# Side-chain substitutions in a minibinder against a Bacteroides nucleotidyltransferase domain protein

The target was a nucleotidyltransferase domain protein from Bacteroides.

Target sequence: MFLLKKKQMNKILWQQYGLSEINGKRIIDVLSRFSEVQEAVLFGSRAKGNYNRGSDIDIAVKGTISKDVLSALLVAFDETVLPYFVDIVVYGHIKNLALKEHIDRIGVCIYSVP

Starting minibinder: SIESFILDLLRAAEAFLAREHPQFAELLRILIWLDEEGRIAIRQRFKPGAAGYGEEAKEKAKRDVAAFVERELRKSPRYGHLQFVVV

Predicted complex (target, then binder):
């Protein structure tokens, strides 16, 4: 049960979203530093499969995410030596219903606290 | 390590930006990485909050930051020979 749970959380095929395994690990390592982040969902062009080489990494985060935590997340991603800008929205703060429905329909869970 | 060096370049670039273009200190995002060809690459993007600033000023800030990063790269005995590219 524990091993299957861990395998399921770590079995993201990053190449499906145009990302290397090393860069995928970097994304998870940043997210895991923040206990306020309970879940992270990849959305946007990479989740839809219509990304190009330089496309952003769009992530919706779930949890108790203050303005200061969001700012620290953005800084942490910019400092991680990723060749992509990471753009983060706080799921619980989304007022645009079309965006929320997109995330709900197309989003790919890439991180969840056990 | 090369990653530690790149982080040092990024931090120096952010400090340079804050000194020379303080109006953009919190408005210009900077990425620096080692690309697949072994080159030091930089990419820069203004946050939406910069929409009220003139394009000439924004373009100059980006050029100044890239030029500064290249100068800092060239100072490194270990990495100063690496190619530098603006993406």
């Amino acid at each position: 049960m524990f091993l299957l749970k861990k395998k399921q959380m770590n079995k993201i095929l990053w190449q499906q979203y145009g990302l290397s395994e090393i860069n995928g690990k970097r994304i998870i390592d940043v997210l895991s530093r923040f206990s306020e982040v309970q879940e992270a969902v990849l959305f946007g062009s990479r989740a839809k499969g219509n990304y190009n080489r330089g496309s952003d990494i769009d992530i919706a985060v779930k949890g108790t995410i203050s303005k200061d935590v969001l700012s620290a997340l953005l800084v942490a991603f910019d400092e991680t030596v990723l060749p992509y800008f990471v753009d983060i929205v706080v799921y619980g703060h989304i007022k645009n219903l079309a965006l929320k429905e997109h995330i709900d329909r197309i989003g790919v869970c890439i991180y969840s606290v056990p | 390590s090369i990653e530690s060096f790149i982080l040092d370049l990024l931090r120096a670039a952010e400090a340079f930006l804050a000194r020379e273009h303080p109006q953009f200190a919190e408005l210009l995002r900077i990425l620096i990485w080692l690309d697949e060809e072994g080159r030091i690459a930089i990419r820069q993007r203004f946050k939406p909050g910069a929409a009220g600033y003139g394009e000439e000023a924004k373009e100059k800030a980006k050029r100044d930051v890239a030029a500064f990063v290249e100068r800092e790269l060239r100072k490194s005995p270990r990495y100063g020979h690496l190619q530098f590219v603006v993406v």

All structures here were predicted, and every verdict on binding was computed from them rather than measured.

## 1. W33Y

W33Y, in the binder's first strand, raised predicted affinity. Both rings rested against target P83, a typical aromatic-proline pairing, so the contacts did not explain the preference for tyrosine. This mutant became the best design so far.

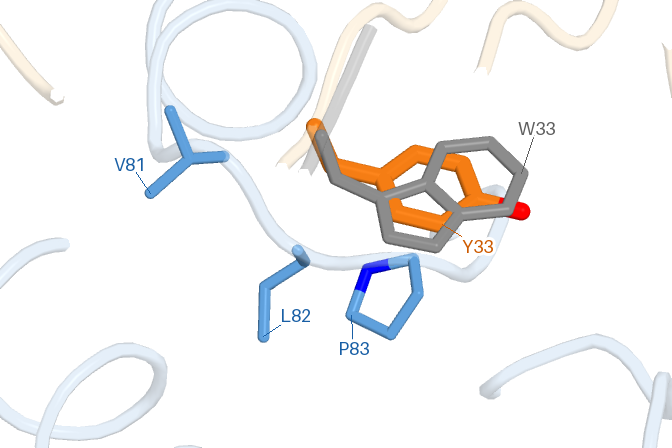
W33Y, with the old side chain in gray, the new one in orange, and target V81, L82 and P83 in blue. Only one of the repeated predictions is pictured each time, with dashes for its possible hydrogen bonds; the text goes by what most predictions agree on, which may be fewer bonds.

## 2. L31R

With L31R on the same strand, the mutant was expected to be a weaker binder. Leucine had lain against target D78, Y84 and F85. Arginine kept the aromatic contacts and hydrogen-bonded to the backbone of target D78, T80 and L82. However, binder L10 lost target E79, and binder R29 lost its salt bridge to target D78. Those losses may have outweighed the new bonds, and the substitution was set aside.

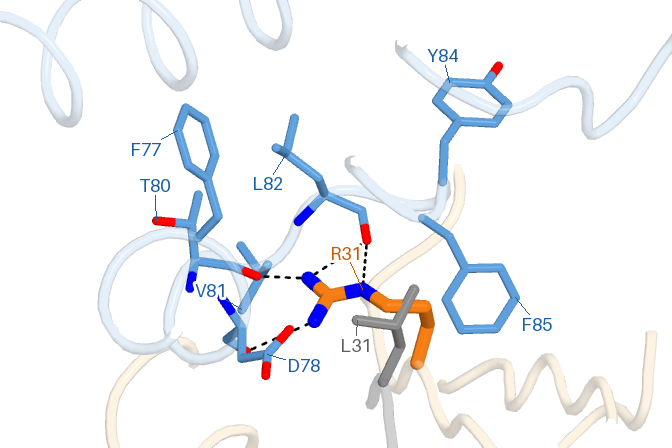
L31R among target D78, T80, L82, Y84 and F85.

## 3. R43I

R43I, in the second strand, gave a much lower predicted affinity. Arginine had touched target F85 and hydrogen-bonded to the backbone of target G54 and P83. The mutant could not be placed reliably on the target, plausibly because the short, nonpolar isoleucine side chain cannot supply those bonds.

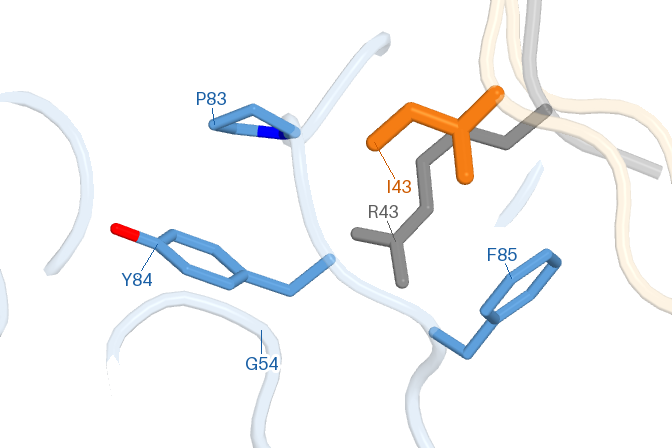
R43I beside target G54, P83, Y84 and F85.

## 4. R45E

The second-strand charge reversal R45E was expected to make a far weaker binder. Arginine had formed salt bridges with target D56 and D87. Glutamate preserved the contact with target F85 but put a negative charge near D56, probably turning attraction into repulsion.

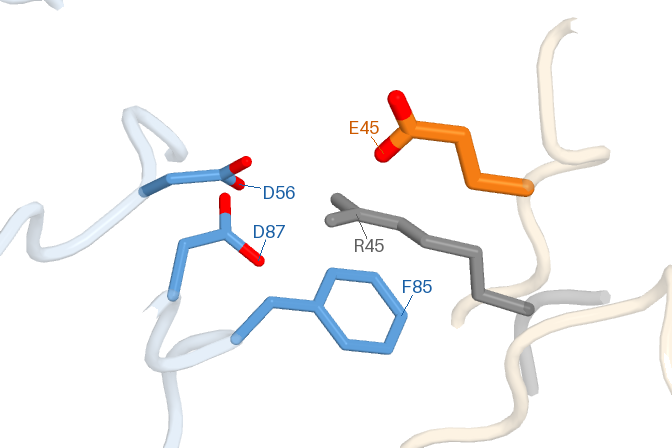
R45E with target D56, F85 and D87.

## 5. E36K

After E36K, in a binder loop, predicted affinity was far lower. The glutamate had paired with target R53, whereas lysine found no lasting partner. Losing that salt bridge and bringing a positive charge toward the arginine could both have contributed.

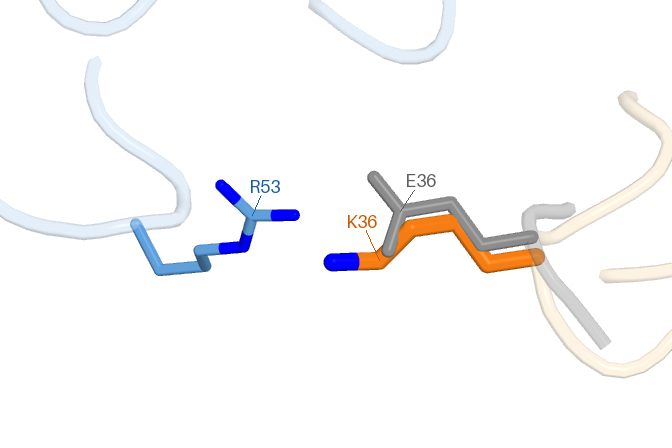
E36K near target R53.

## 6. R45H

R45H also sharply lowered predicted affinity. No dependable binding arrangement emerged for this mutant. Histidine is shorter than arginine and mostly uncharged at neutral pH, so it was probably unable to replace the salt bridges from the second strand to target D56 and D87.

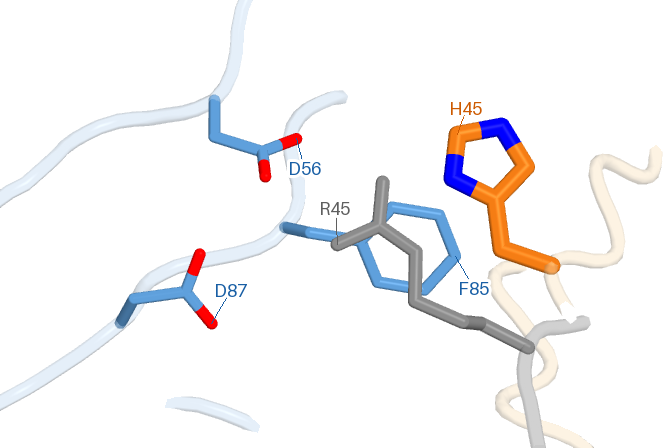
R45H alongside target D56, F85 and D87.

## 7. I30S

The first-strand mutant I30S was expected to be a much weaker binder. Isoleucine had only grazed target D78, and serine only grazed target F85, so direct contacts explained little. A large hydrophobic side chain here may have supported the binder's own fold.

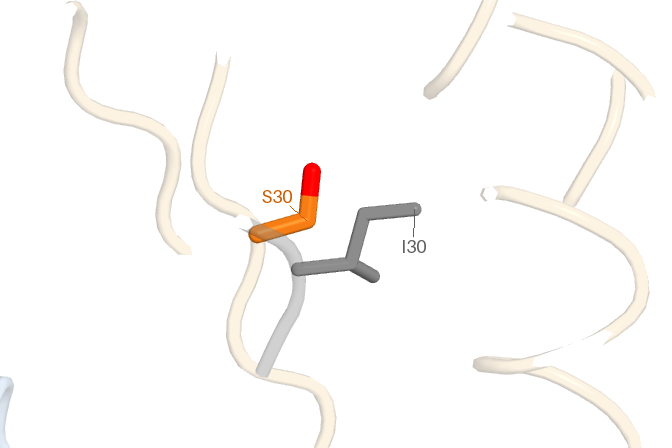
I30S, with no target residue near enough to be drawn.

## 8. L10N

L10N, in the first helix, lowered predicted affinity. Leucine had leaned on target E79, while asparagine made no consistent contact. Binder L7 picked up target V81, but binder R29 and L31 both lost target D78. The polar replacement may have altered how the helix and strand sat on the target.

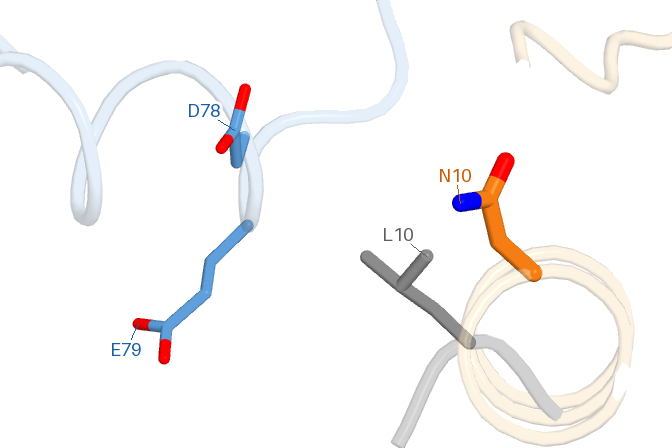
L10N next to target D78 and E79.

## 9. R45K

For the charge-preserving substitution R45K, predicted affinity was much lower. Lysine still paired with target D56 and touched F85, but the salt bridge to target D87 disappeared, as did the one between binder R29 and target D78. Together with the glutamate and histidine results, this suggested that the site needed arginine's broad guanidinium group as well as its charge.

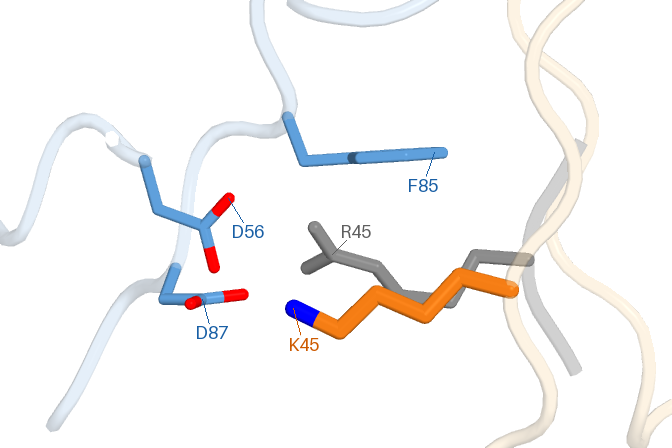
R45K facing target D56, F85 and D87.

## 10. E3F

E3F, early in the first helix, was expected to yield a far weaker binder. Phenylalanine retained the contact with target V81 but gave up glutamate's salt bridge to target R26. Binder R11 also lost its pairing with target E79. Extra hydrophobic bulk apparently could not replace these charge interactions.

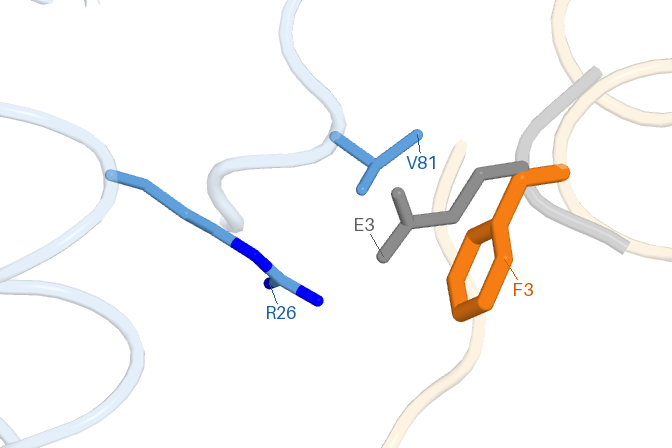
E3F with target R26 and V81.

## 11. Y33F

Removing a hydroxyl from the first strand with Y33F left predicted affinity far lower. Either ring sat against target P83, so the local contacts did not explain the drop. Elsewhere, binder R11 gained packing with target E79, while binder L10 lost E79 and binder R29 lost target D78, hinting at a shifted fit.

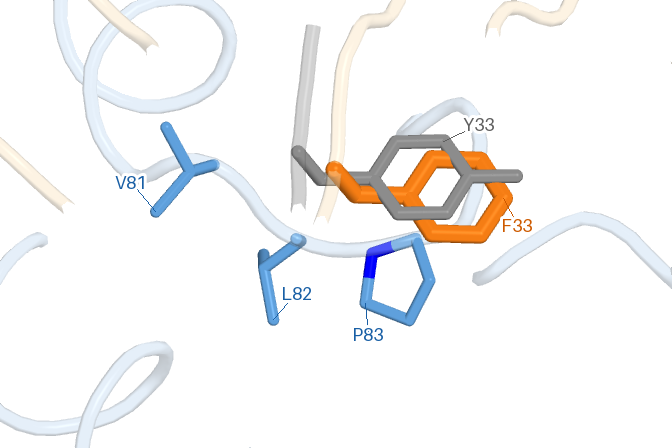
Y33F beside target V81, L82 and P83.

## 12. Y33I

The Y33I mutant was likewise expected to be a much weaker binder. Tyrosine had covered target P83, but with isoleucine the modelled complex was too uncertain to interpret. Since tryptophan and phenylalanine also trailed tyrosine, the position seemed to favor its particular shape and polarity over hydrophobicity alone.

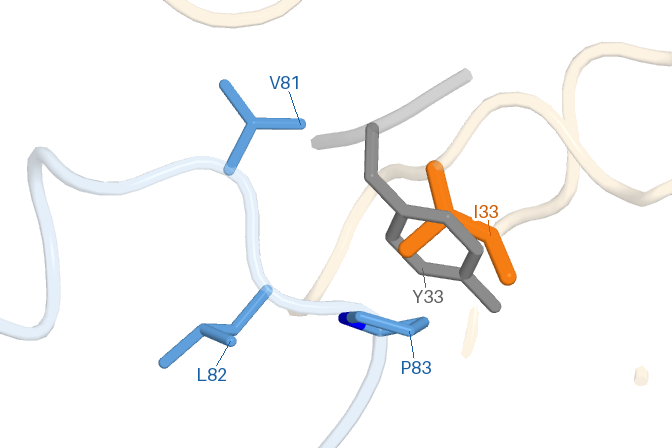
Y33I with target V81, L82 and P83.

## 13. E14K

E14K reversed a charge in the first helix, and predicted affinity was higher. Glutamate had sat close to the similarly charged target E79, and lysine replaced that likely repulsion with a salt bridge. The best design so far now carried W33Y and E14K.

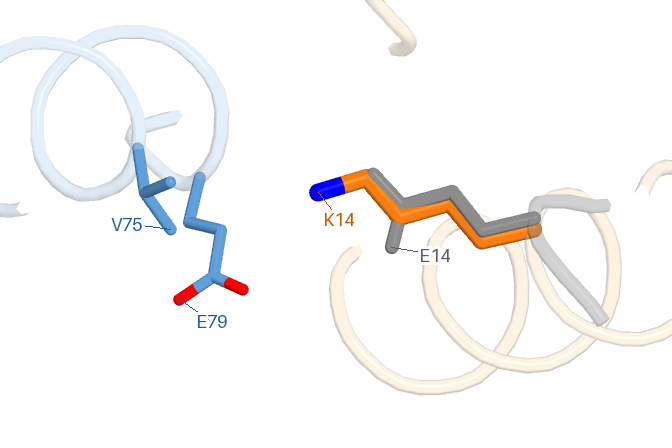
E14K near target V75 and E79.

## 14. L31R

L31R, this time alongside binder K14, was expected to give a stronger binder. Where leucine had simply nestled against target D78, Y84 and F85, arginine also reached target P83 and hydrogen-bonded to the backbone of target D78, T80, L82 and Y84. It added a salt bridge to D78 and a hydrogen bond to the T80 side chain. Binder L7 gained contacts with target T80 and V81.

There were costs: binder L10 lost target E79, binder R29 lost target D78, and binder R43 lost its bond to target G54. Only E14K distinguished this design from mutant 2, so the lysine may have allowed a fit in which arginine engaged fully enough to repay such losses. L31R was carried forward.

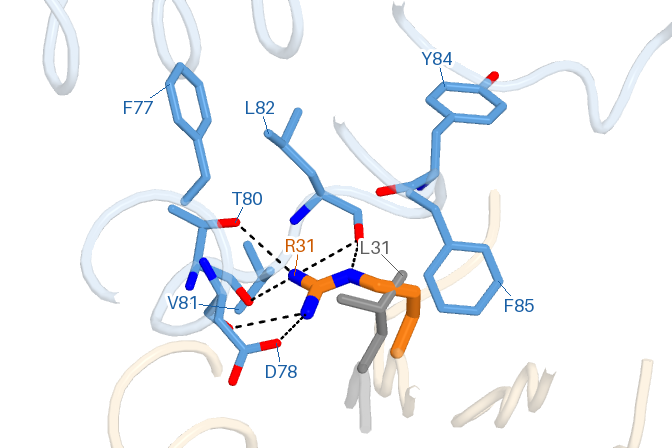
L31R surrounded by target D78, T80, L82, Y84 and F85.

## 15. I30L

I30L left predicted affinity essentially unchanged and was not kept. Both side chains only brushed target D78 and F85. Tolerance of leucine but not serine fitted the idea of a hydrophobic, structural role for this strand position.

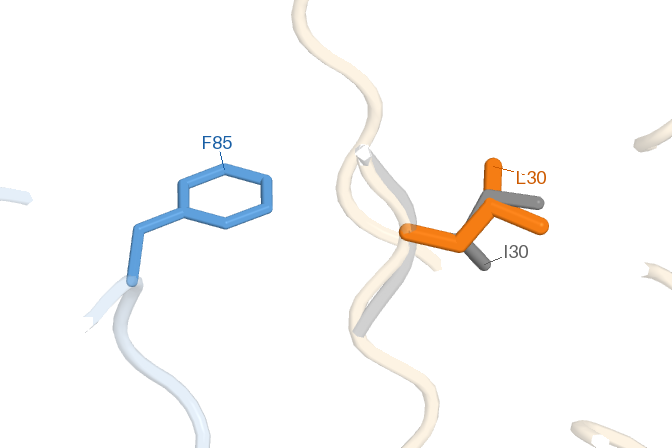
I30L near target F85.

## 16. I32L

The first-strand mutant I32L was expected to bind about as well as the best design so far. Either residue made only marginal contact with target T80 and V81, so exchanging the isomers probably changed little. Isoleucine stayed.

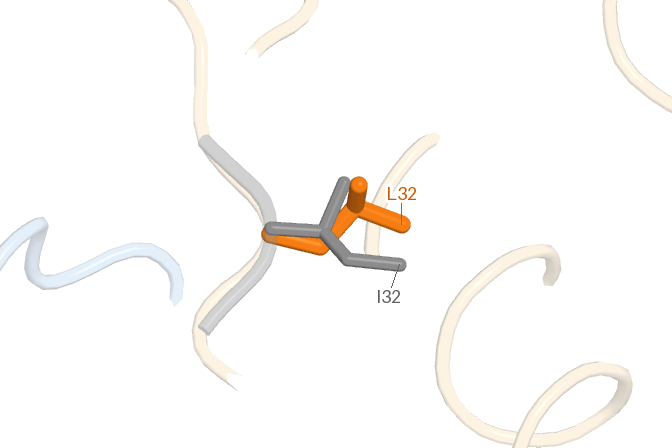
I32L, with no target residue within drawing distance.

## 17. E36D

Shortening the loop side chain with E36D made no appreciable difference to predicted affinity, and glutamate was retained. In this background it had no persistent target contact, and aspartate scarcely reached target R53. Avoiding a positive charge here may therefore have mattered more than holding a salt bridge.

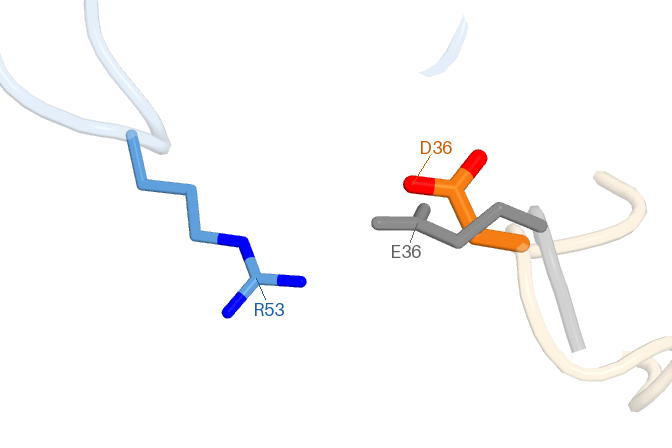
E36D beside target R53.

## 18. R29F

With R29F in the first strand, predicted affinity was lower. Phenylalanine still lay against target F85, but the salt bridge to target D87 and the hydrogen bond to the backbone of target V86 were gone. Packing alone was apparently insufficient, and arginine remained.

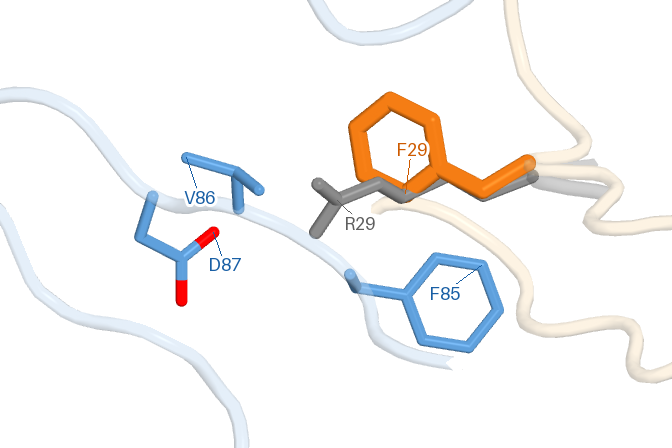
R29F with target F85, V86 and D87.

## The final design and what the predictions favor

The best design overall was mutant 14, combining W33Y, E14K and L31R. Its interface was modelled with confidence, and its predicted affinity was far higher than that of the starting design.

Final sequence: SIESFILDLLRAAKAFLAREHPQFAELLRIRIYLDEEGRIAIRQRFKPGAAGYGEEAKEKAKRDVAAFVERELRKSPRYGHLQFVVV

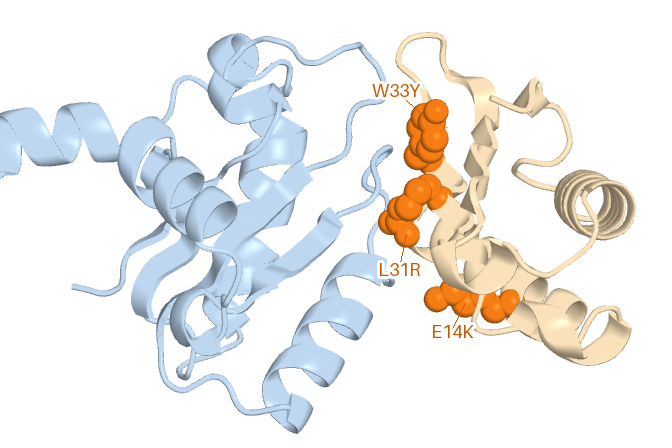
The final complex, with the target in pale blue, the binder in pale orange, and the side chains changed by E14K, L31R and W33Y as orange spheres.

The predictions favored arginines at binder strand positions 29, 31, 43 and 45, gathered around target F85. In the final model, R29 paired with target D87, R31 with target D78 and R45 with target D56, while R29, R31 and R43 also hydrogen-bonded to the target backbone. R31 helped only once binder K14 was present. Against target P83, tyrosine was the best residue tried at position 33.

On the binder's first helix, the favored arrangement had glutamate at 3 for target R26, hydrophobic I6 and L7 against target V81, and lysine at 14, which paired first with target E79 and finally with D78.

The predictions disfavored replacing binder R29, R43 or R45 (even with lysine at 45), facing the target's acidic residues with glutamate, putting lysine at 36, and exchanging the hydrophobic side chains at 10 or 30 for small polar ones.